A nanobody against an archaeal nucleotidyltransferase domain

A phenylalanine near the start of a helix marks this site on an archaeal nucleotidyltransferase domain-containing protein, and several side chains of the starting nanobody gather around it. Every structure and binding verdict here comes from computation, not measurement.

Target: MSKRKTSTISIKQMLEEIKTRLVSTFDPKKIILFGSYAWGDPREASDLDLYIIMKSADPPHRRTVKVVDILWDLLEEQDMDILVVTPEELETQLHKGDPFVKEIIERGEILYERDNE

Starting nanobody: EVQLVESGGGQVETGGSLRLSCQASGSVSSIQVMAWFRQRPGKEREFVATIFMFSDSTTYGSSVKGRFTISRDNAKSTVYLQMNSLKPEDTAVYYCYAKIYLGFSWGQGTQVTVSS

Computed backbone of the complex, before any changes:
Amino acid sequence: MSKRKTSTISIKQMLEEIKTRLVSTFDPKKIILFGSYAWGDPREASDLDLYIIMKSADPPHRRTVKVVDILWDLLEEQDMDILVVTPEELETQLHKGDPFVKEIIERGEILYERDNE
Amino acid sequence: EVQLVESGGGQVETGGSLRLSCQASGSVSSIQVMAWFRQRPGKEREFVATIFMFSDSTTYGSSVKGRFTISRDNAKSTVYLQMNSLKPEDTAVYYCYAKIYLGFSWGQGTQVTVSS
């Protein structure tokens, strides 16, 4: 809601910290920025929208809770929207023709991608 | 499962305004994103506007930015599309979309016709 949070680091530094924590904790396949930051003017964006592709045996809501747990201090400085899917779930959603997922994949900014798989 | 019902379409003159509504029902607490798409005559469906249900973050297609506004009623899982300064090029069937975790739903669509 409000961007009254006092941030002491740049958005670039914030994104690097997010990437470092997610990679070290979850070993994701890919992290994608989407939404107003990636699709609009970053200077006008108020939220970071993250699409995280990773293996997980957890149900969907628990994945989001685990991500929030490792980013909680950054969330005090920057609002984020977080979507977490497995590679198999992504493939299924694309096969079904989900137009929102298609926009994320085609127009999103790749923050991190694992080299092999 | 989520069901979507659009309303508010109709005919309007160039420069006019319309407000579309989309009411969601069913498993509404599972909706992550609501959006509007449109299909202009002879064209594929195209993105118009998005709203995230938790953050109210919004994004717009370039052809409608500054003229259309997506908003919602927090209590009712209803989203709106306020369309101002309408042009004949905005003539289309407008579709409501909802994304839930592993799936999505379309509404039936509502026709908007902008006359010269």

Numbering is sequential along each chain, without an antibody scheme. Each step makes swaps in the nanobody that is the current lead.

Problem 1. Binder Phe52, in CDR2, rests against target Phe34, Asp49, Asp81 and Phe100. Does F52D compromise predicted binding?

Solution. Yes, severely. No reliable pose emerges. The swap removes an aromatic ring and puts negative charge beside two aspartates, which probably repel it.

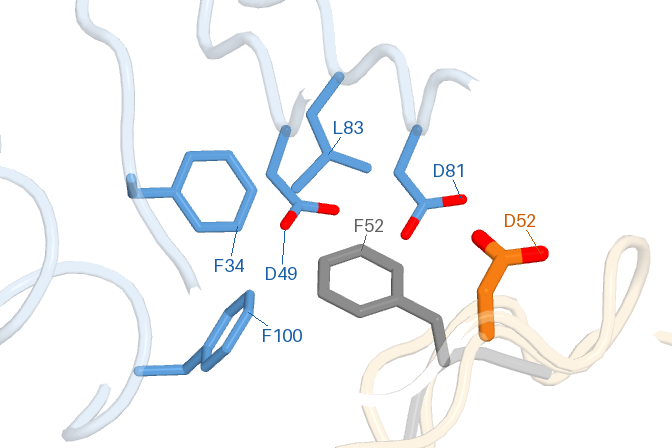
F52D near target Phe34, Asp49 and Asp81, with the old side chain gray, the new one orange and target residues blue. These views use one predicted model apiece and draw its polar contacts as dashes; the text follows the consensus of the predictions, so the two can differ.

Problem 2. Binder Thr50 touches target Phe100, Phe52 sits as before, and Tyr97 hydrogen-bonds to target Asp98 while contacting Pro99 and Phe100. Which way do T50L, F52E and Y97K move predicted binding?

Solution. Sharply downward, with no dependable pose. Another acid at 52 is suspect, though any of the swaps could contribute.

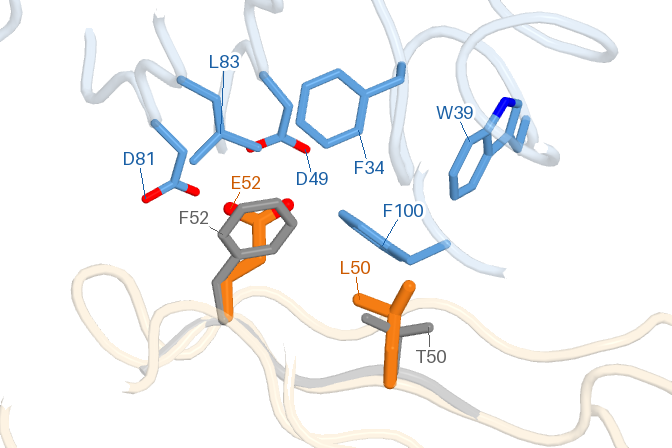
F52E and T50L, laid onto the earlier pose, near target Phe34, Trp39, Asp49 and Asp81.

Problem 3. Binder Ser57 touches target Asp47, Lys99 pairs with Asp98 and contacts Gln93 and Phe100, and Phe104 covers the target from Lys96 to Pro99. Any predicted penalty from S57A, K99R and F104P?

Solution. Yes, a large one. The pose becomes uncertain. Losing the broad Phe104 ring is a plausible cause, but is not isolated.

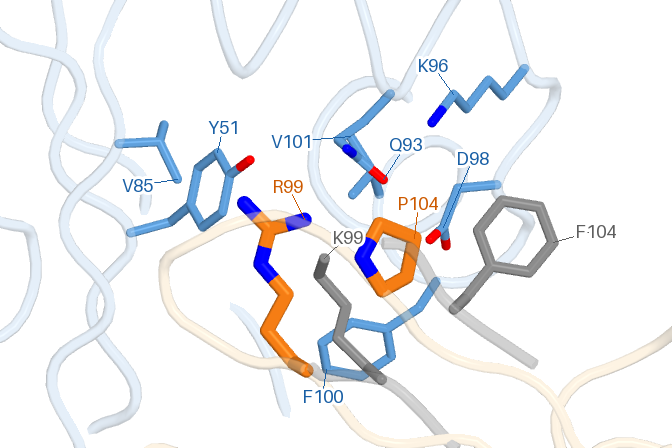
K99R and F104P near target Gln93, Lys96, Asp98 and Phe100.

Problem 4. Binder Thr58, in CDR2, only grazes target Ser36. How would T58I change the modelled interaction?

Solution. It likely wouldn't. Isoleucine grazes the same residue, suggesting a peripheral position. The starting design remains the current lead.

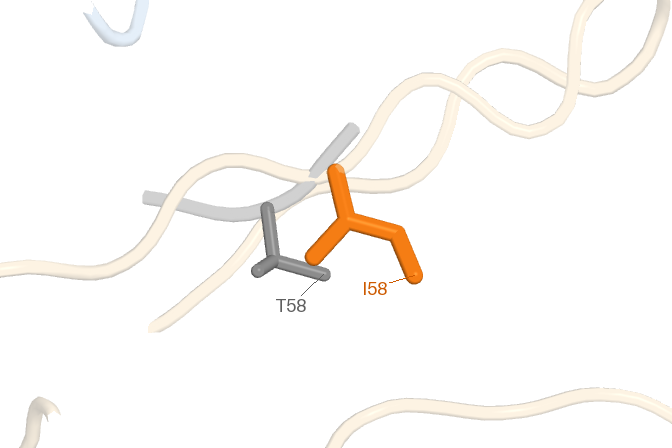
T58I, with no target residue close enough to draw.

Problem 5. Binder Ser55 hydrogen-bonds to target Asp47 and Asp81, Tyr97 bonds to Asp98, and Leu102 touches Glu89. Do S55A, Y97F and L102G compromise predicted binding?

Solution. Yes, badly, leaving no trustworthy pose. The removed hydroxyls both served target aspartates, which may explain the loss.

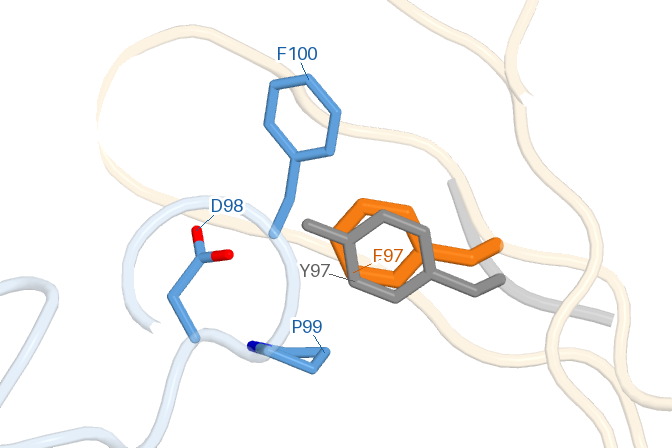
Y97F beside target Asp98, Pro99 and Phe100.

Problem 6. Binder Phe54, in CDR2, has no stable target contact. Which way does F54S move predicted binding?

Solution. Upward, giving a new current lead. Ser54 brushes target Asp81, and binder Leu102 gains contact with target Gln93. A small polar residue may suit this acidic edge better than an idle ring.

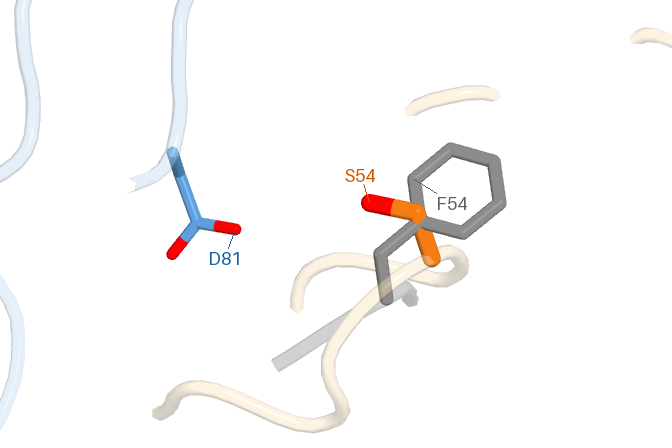
F54S near target Asp81.

Problem 7. Binder Phe52 now touches target Phe34, Asp81 and Leu83. Ser57 hydrogen-bonds to target Asp47 and Asp81, while Tyr101 lies against Pro60 and bonds to Arg63 and Glu89. Any predicted penalty from F52R, S57N and Y101P?

Solution. Yes, a penalty. Arg52 forms salt bridges with target Asp49 and Asp81, but Asn57 bonds only to Asp47, Pro101 keeps only Pro60, and contacts with target Gly35 and Trp39 disappear. The losses apparently outweigh the charge pairing.

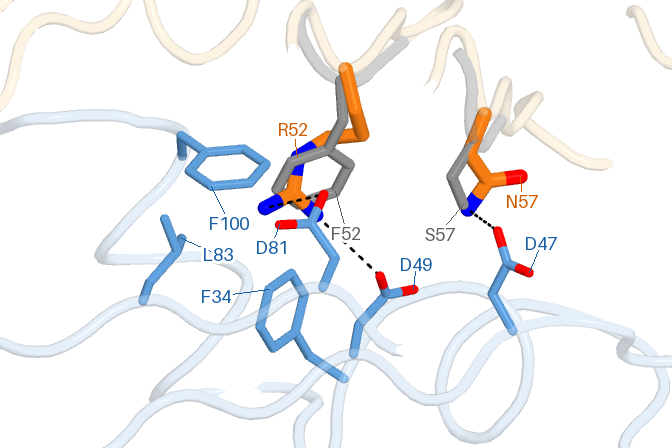
F52R and S57N near target Phe34, Asp47, Asp49 and Asp81.

Problem 8. In CDR3, Lys99 engages target Gln93, Asp98 and Phe100, Tyr101 meets Pro60, Arg63 and Glu89, and Leu102 touches Glu89 and Gln93. How would K99S, Y101P and L102G change the modelled interaction?

Solution. They would strengthen it, and all three carry forward. Ser99 keeps the bond to target Gln93, and Pro101 nestles against Pro60 and Glu89. The backbones of binder Ile100, Gly102 and Gly103 now hydrogen-bond to that glutamine. Smaller side chains may let the loop settle around it, compensating for the lost salt bridge and tyrosine bonds.

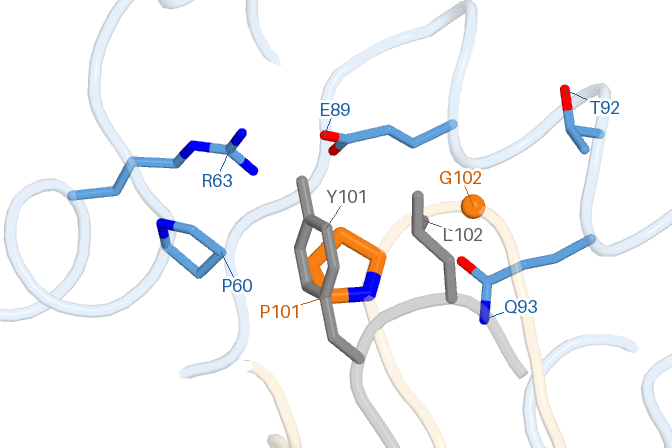
Y101P and L102G near target Pro60, Arg63, Glu89 and Gln93.

Problem 9. Binder Phe52 still touches target Phe34, Asp81 and Leu83. Does F52R alone compromise predicted binding?

Solution. Yes, greatly. Arg52 pairs with target Asp49 and Asp81 but gives up Phe34 and Leu83, and binder Val33 also leaves Leu83. Salt bridges seemingly cannot replace that nonpolar contact here.

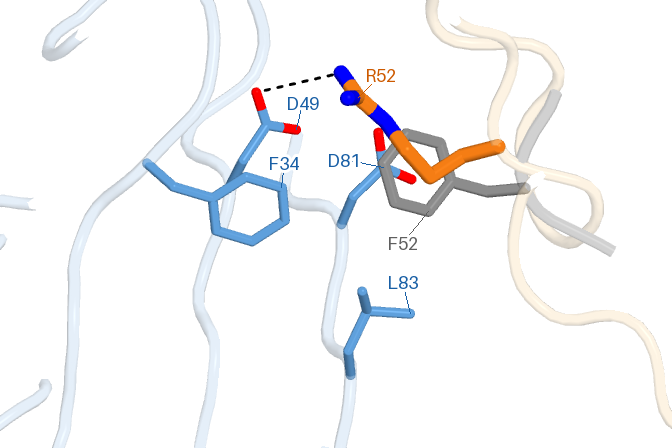
F52R near target Phe34, Asp49, Asp81 and Leu83.

Problem 10. Binder Phe52 has those same partners, while Ile100 and Gly103 bond through their backbones to target Gln93. Which way do F52R, I100L and G103A move predicted binding?

Solution. Upward, and this becomes the current lead. Arg52 makes its salt bridges while retaining target Phe34, and the Gln93 bonds persist. Binder Ser54 gains a hydrogen bond to target Asp81, Ser99 to Asp98, and Tyr97 to the Phe100 backbone, although Ser57 loses its bonds. Compared with step 9, the CDR3 swaps reverse the verdict, perhaps by adjusting how the nanobody sits.

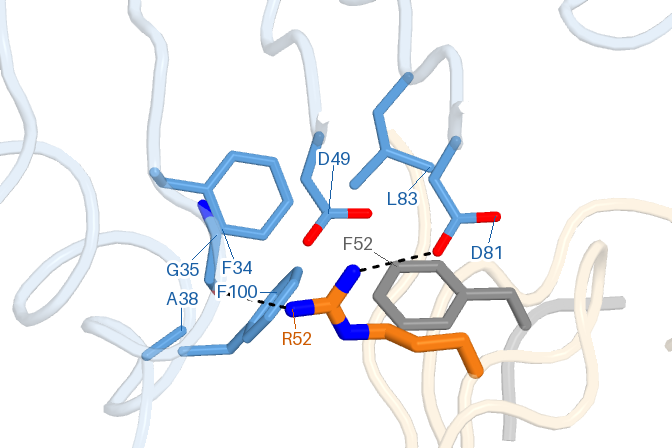
F52R near target Phe34, Asp49, Asp81 and Phe100.

Problem 11. In CDR1, Ser30 skims target Pro60 and Gln32 touches Leu83. Binder Phe104 covers target Lys96 to Pro99. Any predicted penalty from S30V, Q32V and F104T?

Solution. Yes, a heavy one, with no convincing pose. As in step 3, Phe104 is among the casualties, hinting that its ring matters.

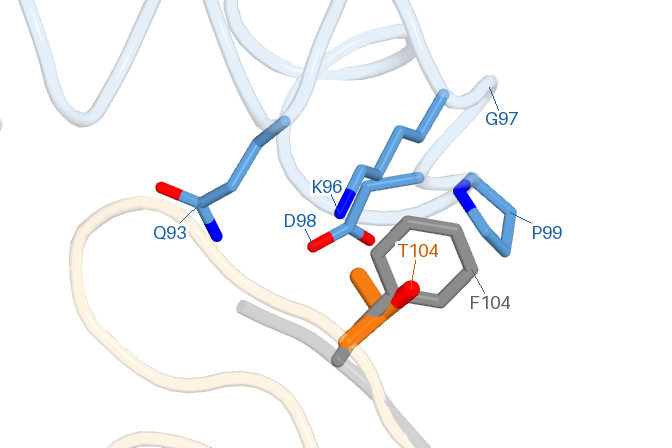
F104T, laid onto the earlier pose, beside target Lys96, Gly97, Asp98 and Pro99.

Problem 12. Binder Ser30 skims target Pro60, Ser54 bonds to Asp81, and Thr59 bonds to the Trp39 backbone. How would S30W, S54R and T59A change the modelled interaction?

Solution. They likely wouldn't, so the current lead stays. Trp30 leans on target Pro60 and Arg54 bonds to the Met80 backbone, while Ala59 loses touch. Gains and losses may cancel.

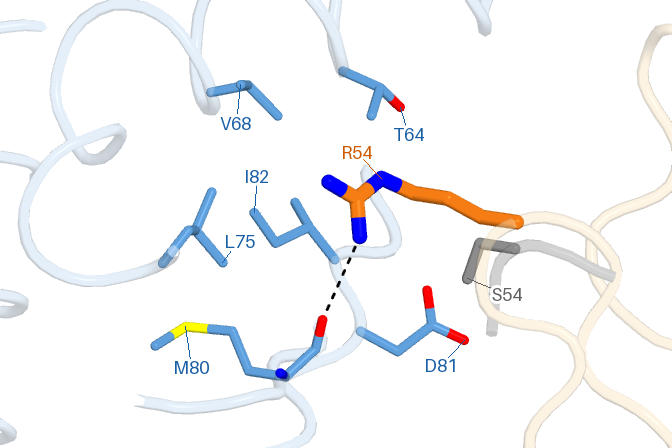
S54R near target Met80, Asp81 and Ile82.

Problem 13. Binder Gly102 hydrogen-bonds through its backbone to target Gln93. Does G102P compromise predicted binding?

Solution. Yes, drastically. No credible pose remains. Proline lacks a backbone NH and restricts the chain, so it probably disrupts the loop's fit around the glutamine.

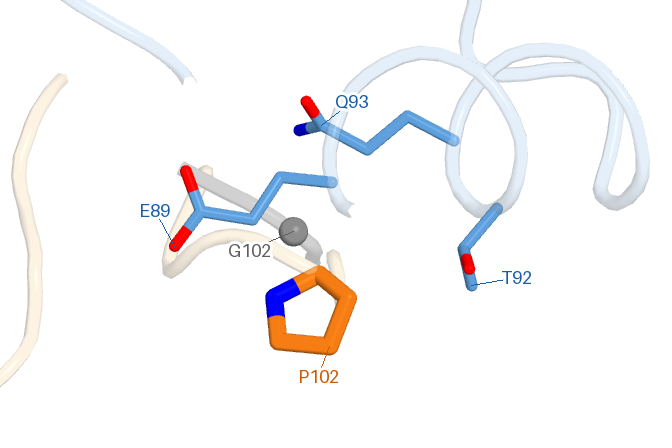
G102P near target Glu89, Thr92 and Gln93.

Problem 14. Binder Ser54 bonds to target Asp81, and the Leu100 and Gly102 backbones bond to Gln93. Which way do S54G, L100V and G102R move predicted binding?

Solution. Steeply downward, without a settled pose. Arginine may crowd the reshaped loop, though the other swaps could share the blame.

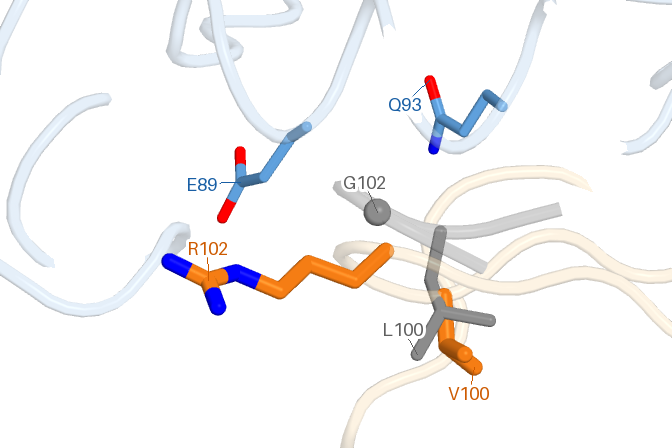
G102R and L100V near target Glu89 and Gln93.

Problem 15. Binder Ser54 and Gly102 bond as before, and Pro101 sits against target Pro60, Val85 and Glu89. Any predicted penalty from S54R, P101K and G102Q?

Solution. Yes, a large one, and the pose is unresolved. S54R was tolerated in step 12's combination, so suspicion falls on the longer side chains in CDR3.

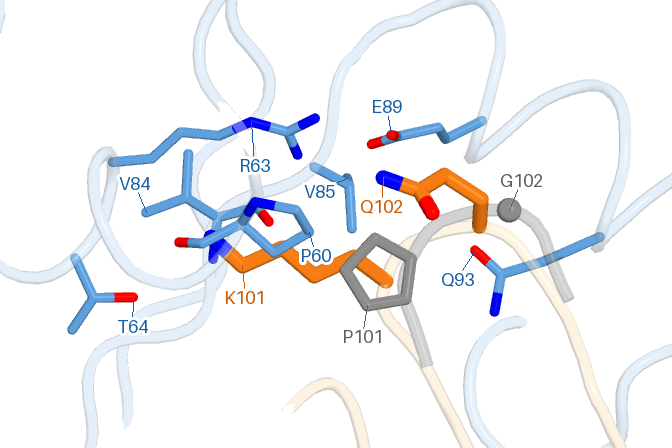
P101K and G102Q, laid onto the earlier pose, near target Pro60, Val85, Glu89 and Gln93.

Problem 16. Binder Tyr97 engages target Asp98, Pro99 and Phe100, Pro101 touches Pro60, Val85 and Glu89, and the Ala103 backbone bonds to Gln93. How would Y97W, P101K and A103L change the modelled interaction?

Solution. They would weaken it greatly, leaving no reliable pose. Every swap adds bulk at a contact, so crowding is plausible.

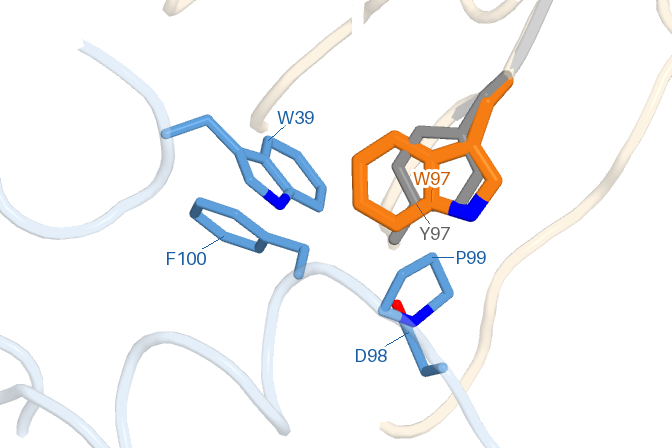
Y97W, laid onto the earlier pose, near target Trp39, Asp98, Pro99 and Phe100.

The best design comes from step 10 and carries F52R, F54S, K99S, I100L, Y101P, L102G and G103A. It has a confidently modelled interface and is predicted to bind far better than the start.

Final nanobody: EVQLVESGGGQVETGGSLRLSCQASGSVSSIQVMAWFRQRPGKEREFVATIRMSSDSTTYGSSVKGRFTISRDNAKSTVYLQMNSLKPEDTAVYYCYASLPGAFSWGQGTQVTVSS

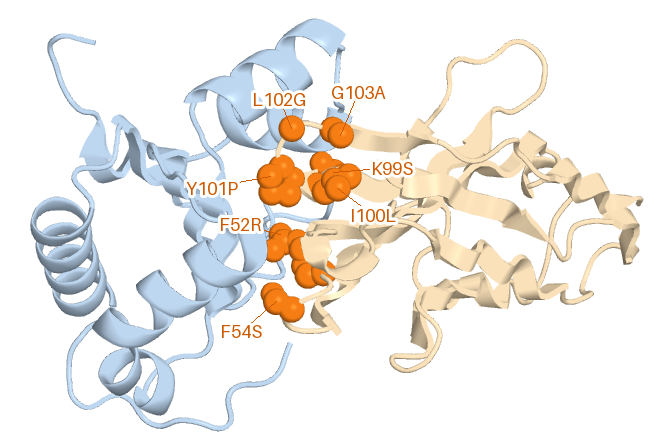
The final complex, with the target pale blue, the binder pale orange and changed side chains as orange spheres.

Against this target, the predictions favor aromatic cover for its Lys96 to Phe100 stretch, supplied by binder Tyr97, Phe104, Phe37 and Trp106, with hydroxyls at 97 and 99 for target Asp98. They favor a compact CDR3, with Pro101 against target Pro60, Val85 and Glu89, and with Leu100, Gly102 and Ala103 offering their backbones to target Gln93.

At target Asp49 and Asp81, they favor serine at binder position 54 and arginine at 52, the latter only alongside I100L and G103A. Binder Phe37, Phe47 and Thr50 cover target Trp39, while position 58 appears tolerant.

The predictions argue against an acid at binder position 52 and proline at 102. Less certainly, because these swaps came in groups, they discourage removing the Phe104 ring, replacing Tyr97, or putting long side chains back into positions 101 to 103.